The target is a PaaI family thioesterase from a Paracoccaceae bacterium.

Target sequence: MEQGAGSVYSHNKEVPEMTGLEIIQGMQKGQFPPPPIAELLNFSLQSVTKGRVVFKGTPTWKCTNPMGTVHGGWYGTILDSTMACSVITELPPGKQFTTLEFKVNLIRPIPLNFEVFAEGKVIHLGNTTAVAEANIHDSKGKVYALGTSTGVIFSPRI

Starting nanobody, numbered sequentially: EVQLVESGGGTVQPGGSLRLSCEVSGTDFGRTTSGWDRQAPGKQRELVATILYNGDIKYADSVKGRFAISRDKDKNTVYLEMNNLKPEDTAVYYCDVRGLDWVFFPPIRSWGQGTQVTVSS

Computed backbone of the complex, before any changes:
């Protein structure tokens, strides 16, 4: 009779049978840590539903370009994270998403220490590819940036 | 590679107490959710207690008030204090951790070999 799986030490592991939505909700509920880049760049999840994710963020002086304005990379990173998480919420257990391409249109400068929201949604969900879009806006609805993203849906190997 | 080593199991009389320990290595323990499951003969594996990444604690209804989960991040160890043990608590107890890697990998759940707890007269 085989006990303990017949492997050497700590081979008892599995990919949980969680949907992408449950995984992102788990992050929101504190079951999983946030992505480290979100902590570094001062943005976090605000809301999560299937196909739609909102991050909130407040860029600080460490996020500035040489001209003293918010770096375009800050906009890009929050939009990329928002779009990727939006796609992930649509995925069945065992599937993941990785970005192949995203584009950012910078519209208005975000003031330092000013809270904004990146709202993403899935535009197309295929068997192997997905397309998402997002925008950055403030609490009054003023738009600071737009983004689109295309990526690949795959089954990771353990 | 994540490794989990459970200890502290044994045989006790009803009403007795045991303290289980689980030492975790090969992962950043401070960034995990950890806990204990159990499986009795002929029954499905069930959740006993969990400490979430954010520190929130959850217990199965069957053990509330009798069991206490805790962790020591400096020692990479999660504990289960089991008090007022009943024959129904007889099972193999498994320590587990769950981590999320945002690069390309789904969350990974890992568990140990388990430690036997037997409650009998």
């Amino acid at each position: 009779m085989e006990q303990g799986a017949g492997s050497v030490y700590s081979h008892n592991k599995e990919v949980p049978e969680m949907t992408g939505l449950e995984i992102i909700q788990g992050m929101q509920k504190g079951q999983f840590p946030p992505p480290p880049i979100a902590e570094l760049l001062n943005f976090s999840l605000q809301s999560v539903t299937k196909g739609r994710v909102v991050f909130k963020g407040t860029p600080t002086w460490k996020c500035t370009n040489p001209m003293g304005t918010v770096h375009g990379g800050w906009y890009g990173t929050i939009l990329d994270s928002t779009m990727a998480c939006s796609v992930i919420t649509e995925l069945p257990p065992g599937k993941q998403f990785t970005t192949l391409e995203f584009k950012v249109n910078l519209i208005r400068p975000i003031p330092l220490n000013f809270e904004v929201f990146a709202e993403g949604k899935v535009i197309h969900l295929g068997n192997t590819t997905a397309v998402a879009e997002a925008n950055i806006h403030d609490s009054k609805g003023k738009v600071y940036a737009l983004g689109t993203s295309t990526g690949v849906i795959f089954s990771p190997r353990i | 590679e994540v490794q989990l080593v459970e200890s502290g199991g044994g045989t006790v009389q009803p009403g007795g107490s045991l303290r289980l320990s689980c030492e975790v290595s090969g992962t950043d323990f401070g960034r995990t959710t950890s806990g204990w499951d159990r499986q009795a003969p002929g029954k499905q594996r069930e959740l006993v207690a969990t400490i979430l990444y954010n520190g929130d604690i959850k217990y199965a209804d069957s053990v509330k008030g009798r069991f206490a989960i805790s962790r020591d991040k400096d020692k990479n160890t999660v504990y289960l204090e089991m008090n007022n043990l009943k024959p129904e608590d007889t099972a193999v107890y498994y320590c587990d951790v769950r981590g999320l890697d945002w690069v390309f990998f789904p969350p990974i759940r890992s568990w140990g070999q388990g430690t036997q707890v037997t409650v009998s007269s």

All structures here are computed, and the effects on binding are predictions that no experiment has checked.

What happens when the starting binder takes Y53G+N54Y in CDR2?

Prediction: The candidate ranks worse. Both original residues make backbone hydrogen bonds with target G30, and Y53 lies against target F32, P33 and P34. The mutant cannot be placed reliably, so its contacts are unknown. Glycine removes a ring and may loosen the loop while tyrosine adds bulk next door, but their effects cannot be separated.

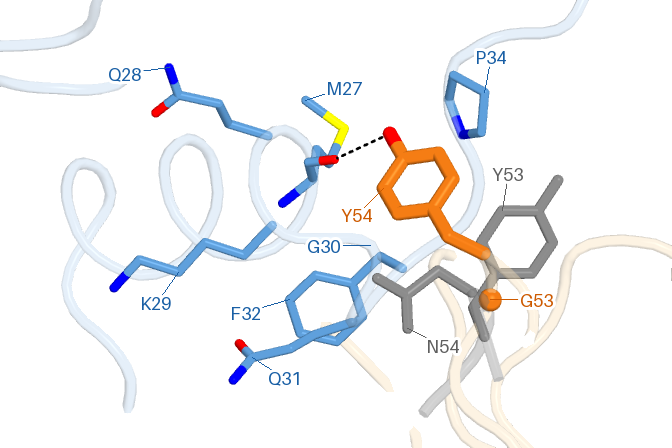
Y53G+N54Y near target G30, F32 and P34, with old side chains in gray, new ones in orange and target residues in blue. Only one of the repeated predictions is pictured each time, with dashes for its possible hydrogen bonds; the text follows the consensus of the predictions, so the two can differ.

How does N54H+P107M+S110Q fare, spanning CDR2 and CDR3?

Prediction: It is less likely to bind, by the model. In the starting design, N54 meets target G30, P107 rests against target I23 and F32, and S110 only grazes the target. All the replacements are larger and may be hard to accommodate, but no dependable pose emerges to show which matters.

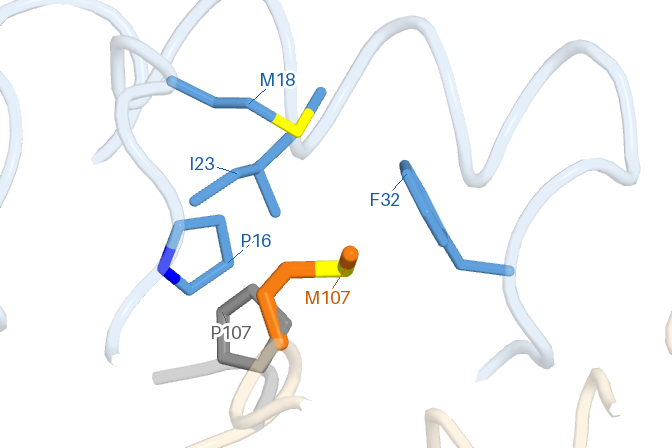
P107M beside target P16, M18, I23 and F32.

What does W102Y do in CDR3?

Prediction: The ranking is about unchanged. W102 lies against target M27, whereas the smaller tyrosine finds no lasting partner. The neighboring binder residue V103 picks up target P35, which may compensate. The starting sequence remains the working design.

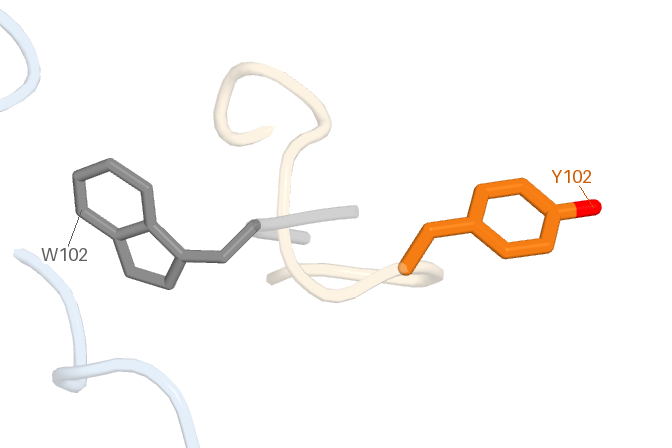
W102Y, with the old binder laid onto the new pose and no target residue near enough to draw.

What about Y53N in CDR2?

Prediction: This candidate ranks about level and is not adopted. Asparagine keeps the backbone hydrogen bond with target G30 and still touches F32 and P33, giving up P34. The aromatic ring therefore seems dispensable at this stage, provided the backbone pairing holds.

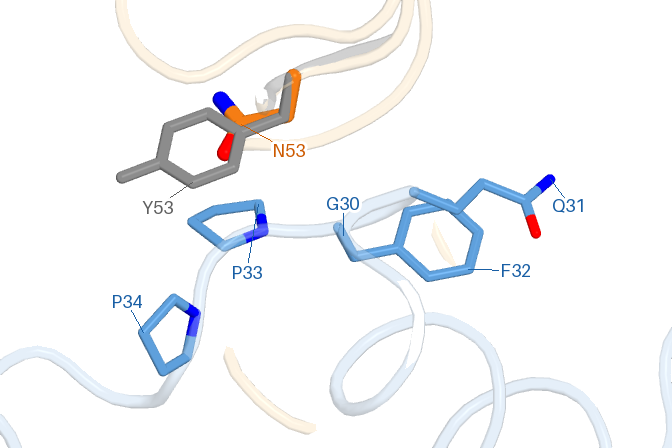
Y53N alongside target G30 through P34.

How does the binder respond to S110K in CDR3?

Prediction: Binding becomes less likely, by the model. Serine only brushes target N12 and K13, and the lysine variant has no trustworthy placement. A long, positive side chain could be repelled by target K13, though that remains an inference.

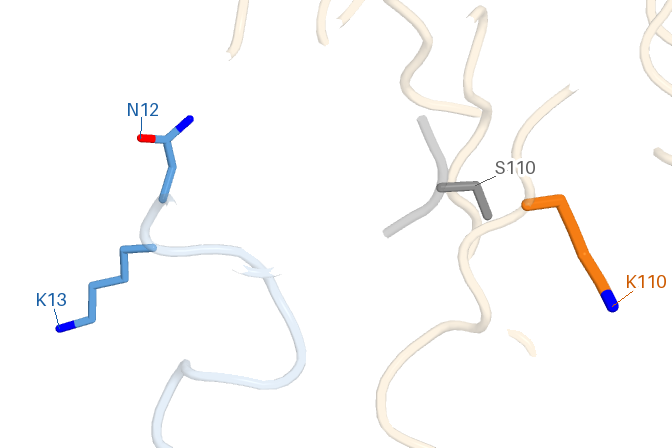
S110K next to target N12 and K13.

And S110V at the same position?

Prediction: The ranking holds roughly steady. Valine turns serine's glancing touch into a nonpolar contact with target K13. A small, uncharged side chain apparently fits here, but the extra contact brings no clear benefit, and S110 stays.

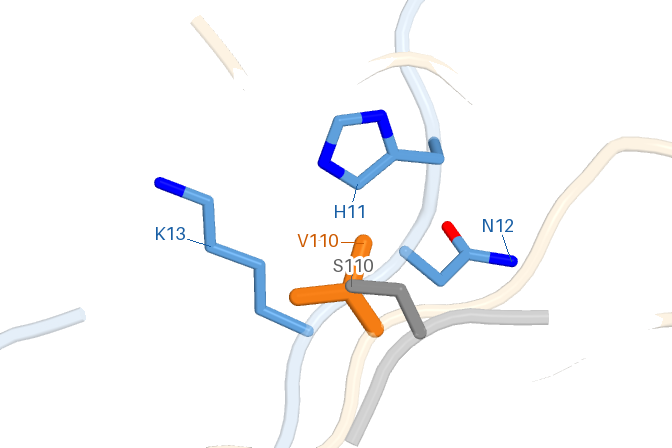
S110V near target H11, N12 and K13.

What comes of F105Y in CDR3?

Prediction: The candidate is about as likely to bind as before, by the model. F105 skims target Q96 and R157, while tyrosine settles against P156 near the target's C terminus. Aromatic rings commonly sit well on proline, yet this contact does not displace the working design.

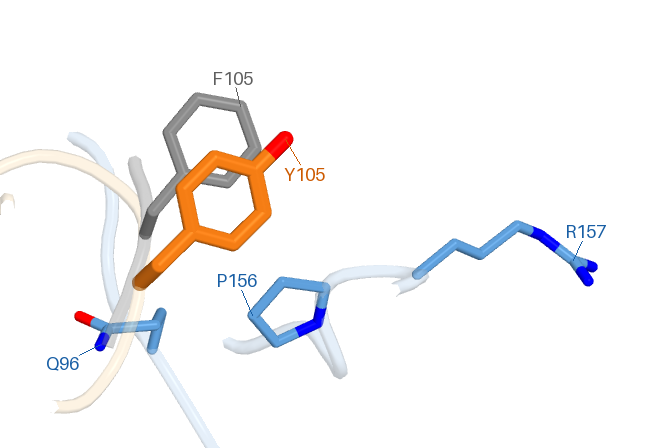
F105Y among target Q96, P156 and R157.

What follows from G99E+F104R, both in CDR3?

Prediction: The pair ranks better and becomes the working design. Position 99 has no persistent target contact as either glycine or glutamate. F104 touches target T98, but arginine finds no stable partner in this pose. Meanwhile, binder L100 gains a contact with target M27. The mutations may act through the shape of the loop, since their own contacts do not explain the gain.

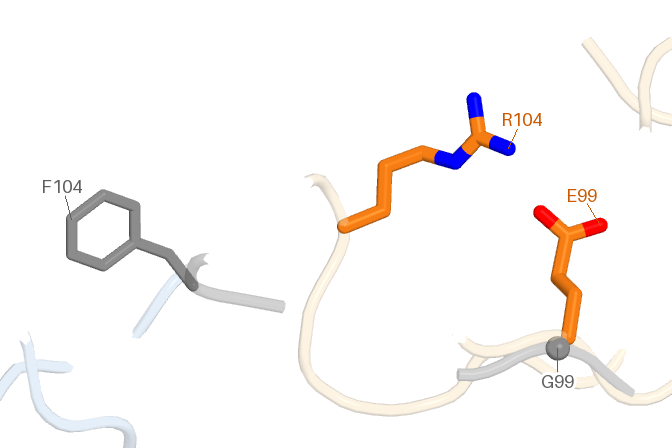
G99E+F104R, with the old binder laid onto the new pose and no target residue within drawing range.

How does R31V+L52F+W102L, with a mutation in each CDR, compare?

Prediction: It ranks worse than the working design. There, binder R31 touches target P33, hydrogen bonds to the P34 backbone and forms a salt bridge with E39, while W102 covers target M27, P34 and P35. Valine and leucine retain none of this. F52 reaches target Q31, where leucine only skirted K29 and G30. The losses around the target's prolines plausibly outweigh that addition, though no single mutation can be blamed.

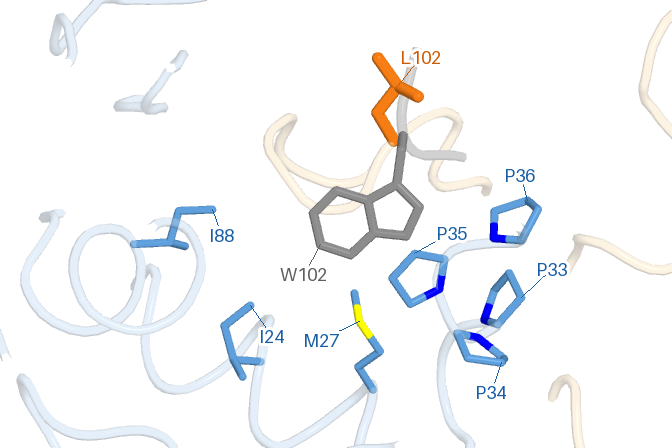
W102L near target M27 and P33 through P36.

What is the effect of R98L+P107A+R109K in CDR3?

Prediction: The candidate is more likely to bind, by the model, and all three mutations carry forward. R98 scarcely reaches target P16 and Q31, whereas leucine sits against Q31 and F32. A107 keeps target F32 and trades I23 for P16. K109 preserves the backbone hydrogen bond with target E14 but gives up arginine's salt bridge and its packing against E14 and P16.

Elsewhere, binder W111 adds a backbone hydrogen bond to target N12, and L100 leaves target M27. A nonpolar leucine beside target F32 is a plausible advantage, but the credit belongs to the set.

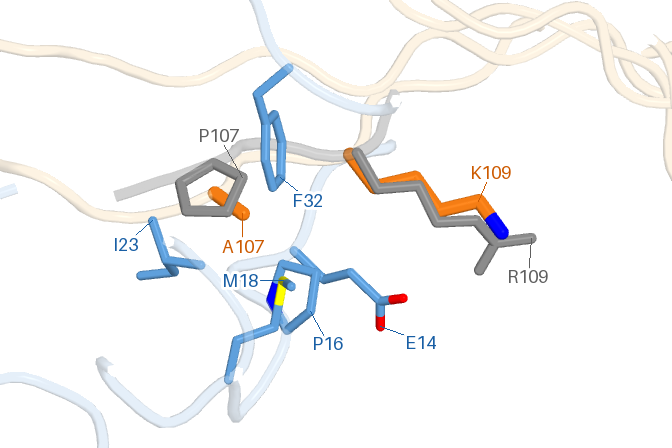
P107A+R109K near target E14, P16, I23 and F32.

Where does N54H+L98V+S110T land?

Prediction: It ranks far worse. In CDR2, H54 still touches target G30 but replaces the backbone pairing there with a hydrogen bond to the K29 backbone, and binder Y53 stops leaning on G30. In CDR3, the shorter V98 keeps target F32 and loses Q31, while T110 gains target K13. Since the similarly shaped valine was tolerated at 110, suspicion falls more on the disturbance around target G30 and Q31.

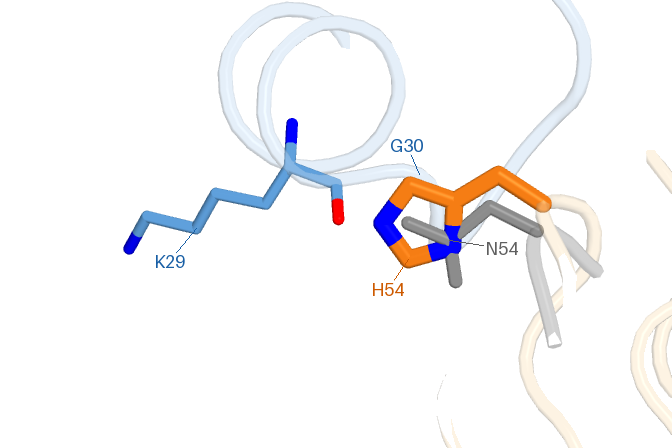
N54H beside target K29 and G30.

What does the model make of A107Y in CDR3?

Prediction: The binder is far less likely to bind, by the model. Tyrosine keeps alanine's contacts with target P16 and F32 and adds I23, while binder L100 and R106's predecessor, P106, reach target P33 and Q96, respectively. However, binder Y53 loses its backbone hydrogen bond with target G30, and L98 loses target Q31. The ring probably overfills this spot and unsettles the surrounding interface, which would also fit the result for the candidate carrying methionine here.

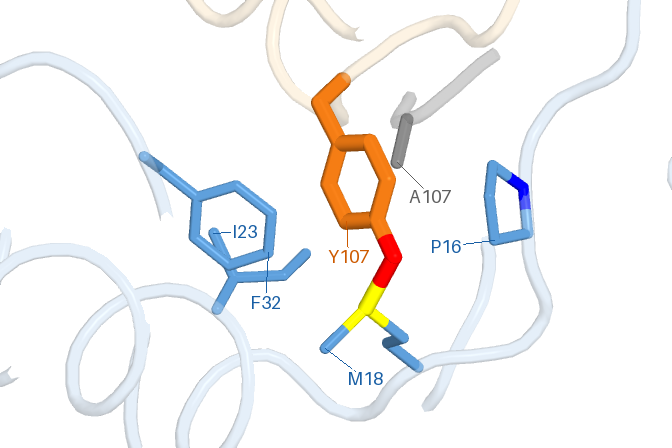
A107Y among target P16, M18, I23 and F32.

How about L98I+W102Y+I108M, all in CDR3?

Prediction: This combination ranks worse. I98 loses leucine's hold on target Q31 and F32. Y102 keeps target M27 and P35, and M108 engages target K13, E14 and I158, where isoleucine made only light contact. Binder L52 and L100 gain target Q31 and M27, but Y53 moves its backbone bond from target G30 to Q31, and A107 loses target F32.

W102Y alone was neutral earlier, and isoleucine, like valine, branches close to the backbone. That shape may suit position 98 poorly, although neither is tested alone.

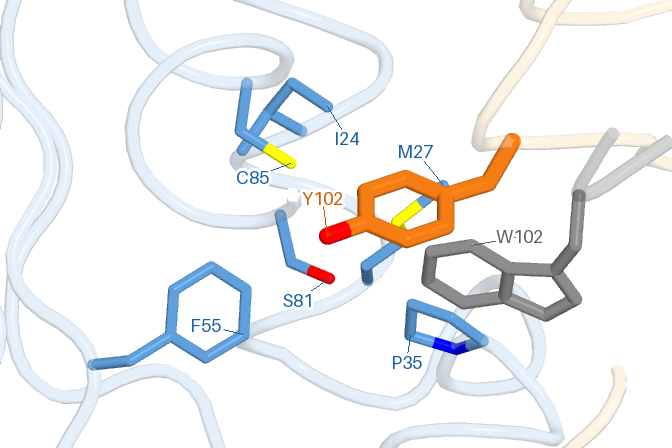
W102Y near target I24, M27 and P35, with the old binder laid onto the new pose.

What does P106R change in CDR3?

Prediction: By the model, binding is more likely, and R106 joins the working design. Proline only brushes target V15, Q96 and I158, whereas arginine makes a firm contact with V15. No salt bridge appears, so the benefit may come from the nonpolar stretch of its long side chain, or from freeing a backbone that proline constrained.

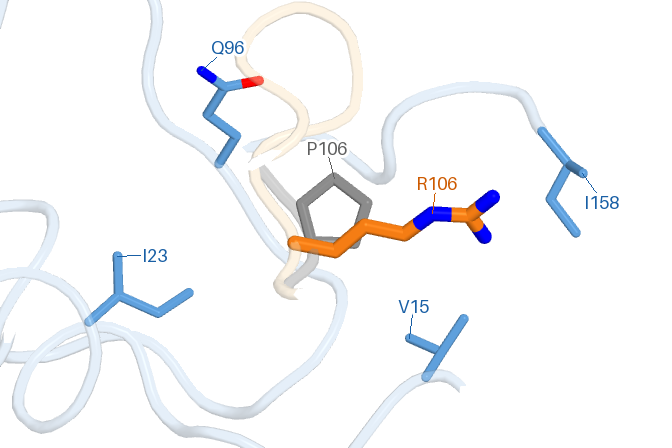
P106R near target V15, I23, Q96 and I158.

What happens with D56N in CDR2?

Prediction: The ranking barely moves, and D56 is kept. Aspartate and asparagine both sit at the fringe of target K29. Removing the negative charge costs nothing evident, suggesting that any attraction to this lysine contributes little.

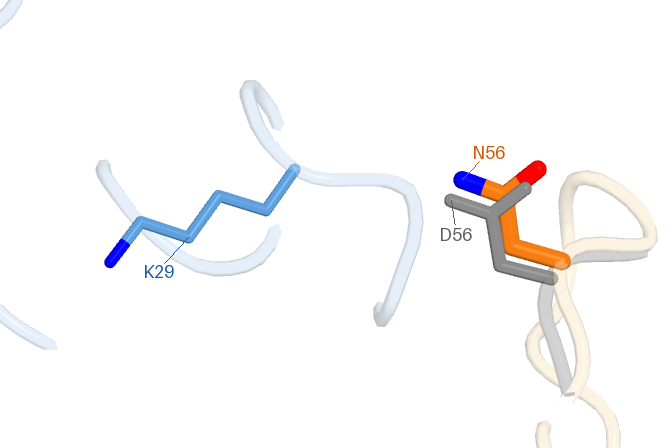
D56N beside target K29.

How does Y53D play out in CDR2?

Prediction: It ranks far worse. Aspartate keeps the backbone bond with target G30 and the contacts with F32 and P33, but loses tyrosine's packing against G30 and P34. Binder R104 also loses a hydrogen bond that it now makes to the backbone of target R157. Similarly sized asparagine was tolerated, albeit in the starting design, so charge is the likelier problem: a carboxylate is costly to bury against nonpolar residues, and target E39 is nearby.

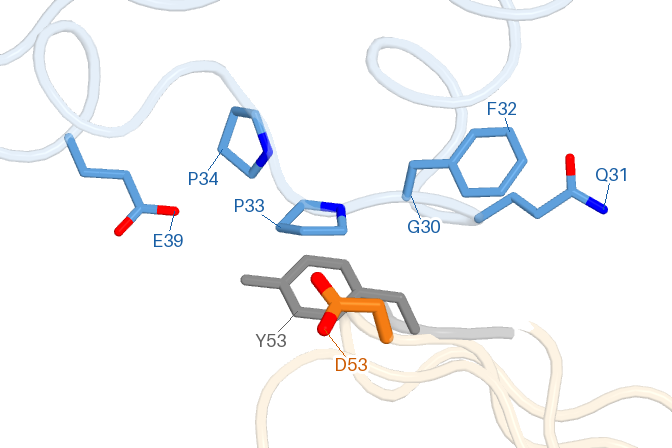
Y53D near target G30 through P34 and E39.

What results from Y53K+K109L+S110Y, across CDR2 and CDR3?

Prediction: The model makes binding far less likely, and the pose shifts. K53 retains the backbone bond with target G30 but rests only on P33. L109 pairs with the backbone of target K13 instead of E14, and Y110 leans on target N12.

Binder V2, R106 and A107 form new polar links with target S10, E14 and V15, respectively. In exchange, W102 loses target P36, R104 its bond to target R157, and R106 its hold on target V15. The slipped backbone pairing and a charge at 53 are both plausible causes.

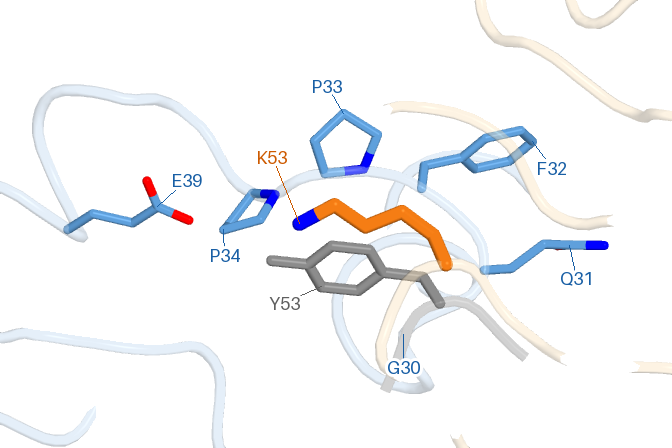
Y53K near target G30 through P34 and E39.

What does L98F+V103I do in CDR3?

Prediction: It ranks about the same and is not adopted. F98 keeps target Q31 and F32 and adds P16. I103 has no lasting contact, where valine grazed target Q96 and P156, and binder Y53 no longer leans on target G30. Position 98 appears able to hold a larger nonpolar group, with no net gain in this pairing.

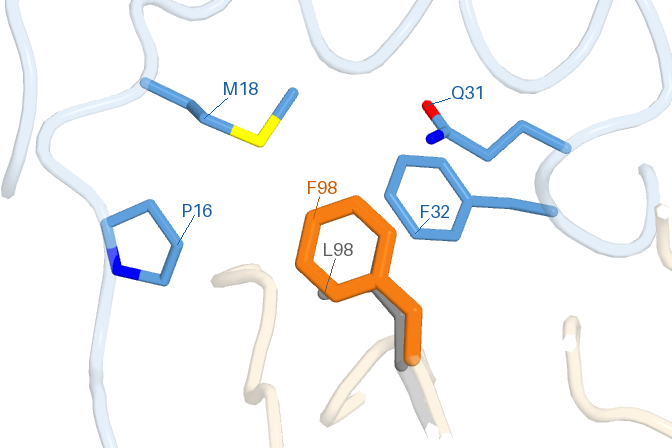
L98F among target P16, M18, Q31 and F32.

The best design overall carries R98L+G99E+F104R+P106R+P107A+R109K. It ranks far better than the start, and its modelled interface is confident.

Final sequence: EVQLVESGGGTVQPGGSLRLSCEVSGTDFGRTTSGWDRQAPGKQRELVATILYNGDIKYADSVKGRFAISRDKDKNTVYLEMNNLKPEDTAVYYCDVLELDWVRFRAIKSWGQGTQVTVSS

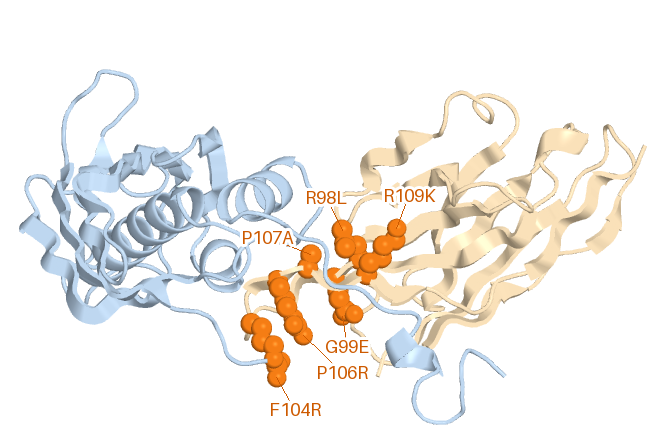
The final complex, with the target in pale blue, the binder in pale orange and side chains that differ from the start as orange spheres.

Against this target, the predictions favor backbone pairing with two loops: binder Y53 and N54 with target G30, and binder K109 and W111 with target E14 and N12. Between them, they favor nonpolar cover for target F32, supplied by L100, a small residue such as alanine at 107, and leucine or perhaps phenylalanine at 98.

The target's prolines are covered by R31, Y53 and W102, with R31 also pairing with target E39. Position 53 appears to need an uncharged side chain, and 102 is best kept aromatic. In the final model, binder F105 lies against target I23, M27, I88 and Q96, and R104 reaches the target's C terminus. Arginine is favored over proline at 106, against target V15.

The predictions argue against bulk at 107, charge at 53 and lysine at 110. More tentatively, since these come only in combinations, they disfavor valine or isoleucine at 98 and replacing N54. Added contacts do not seem to pay when they disturb the backbone pairing with target G30 or E14.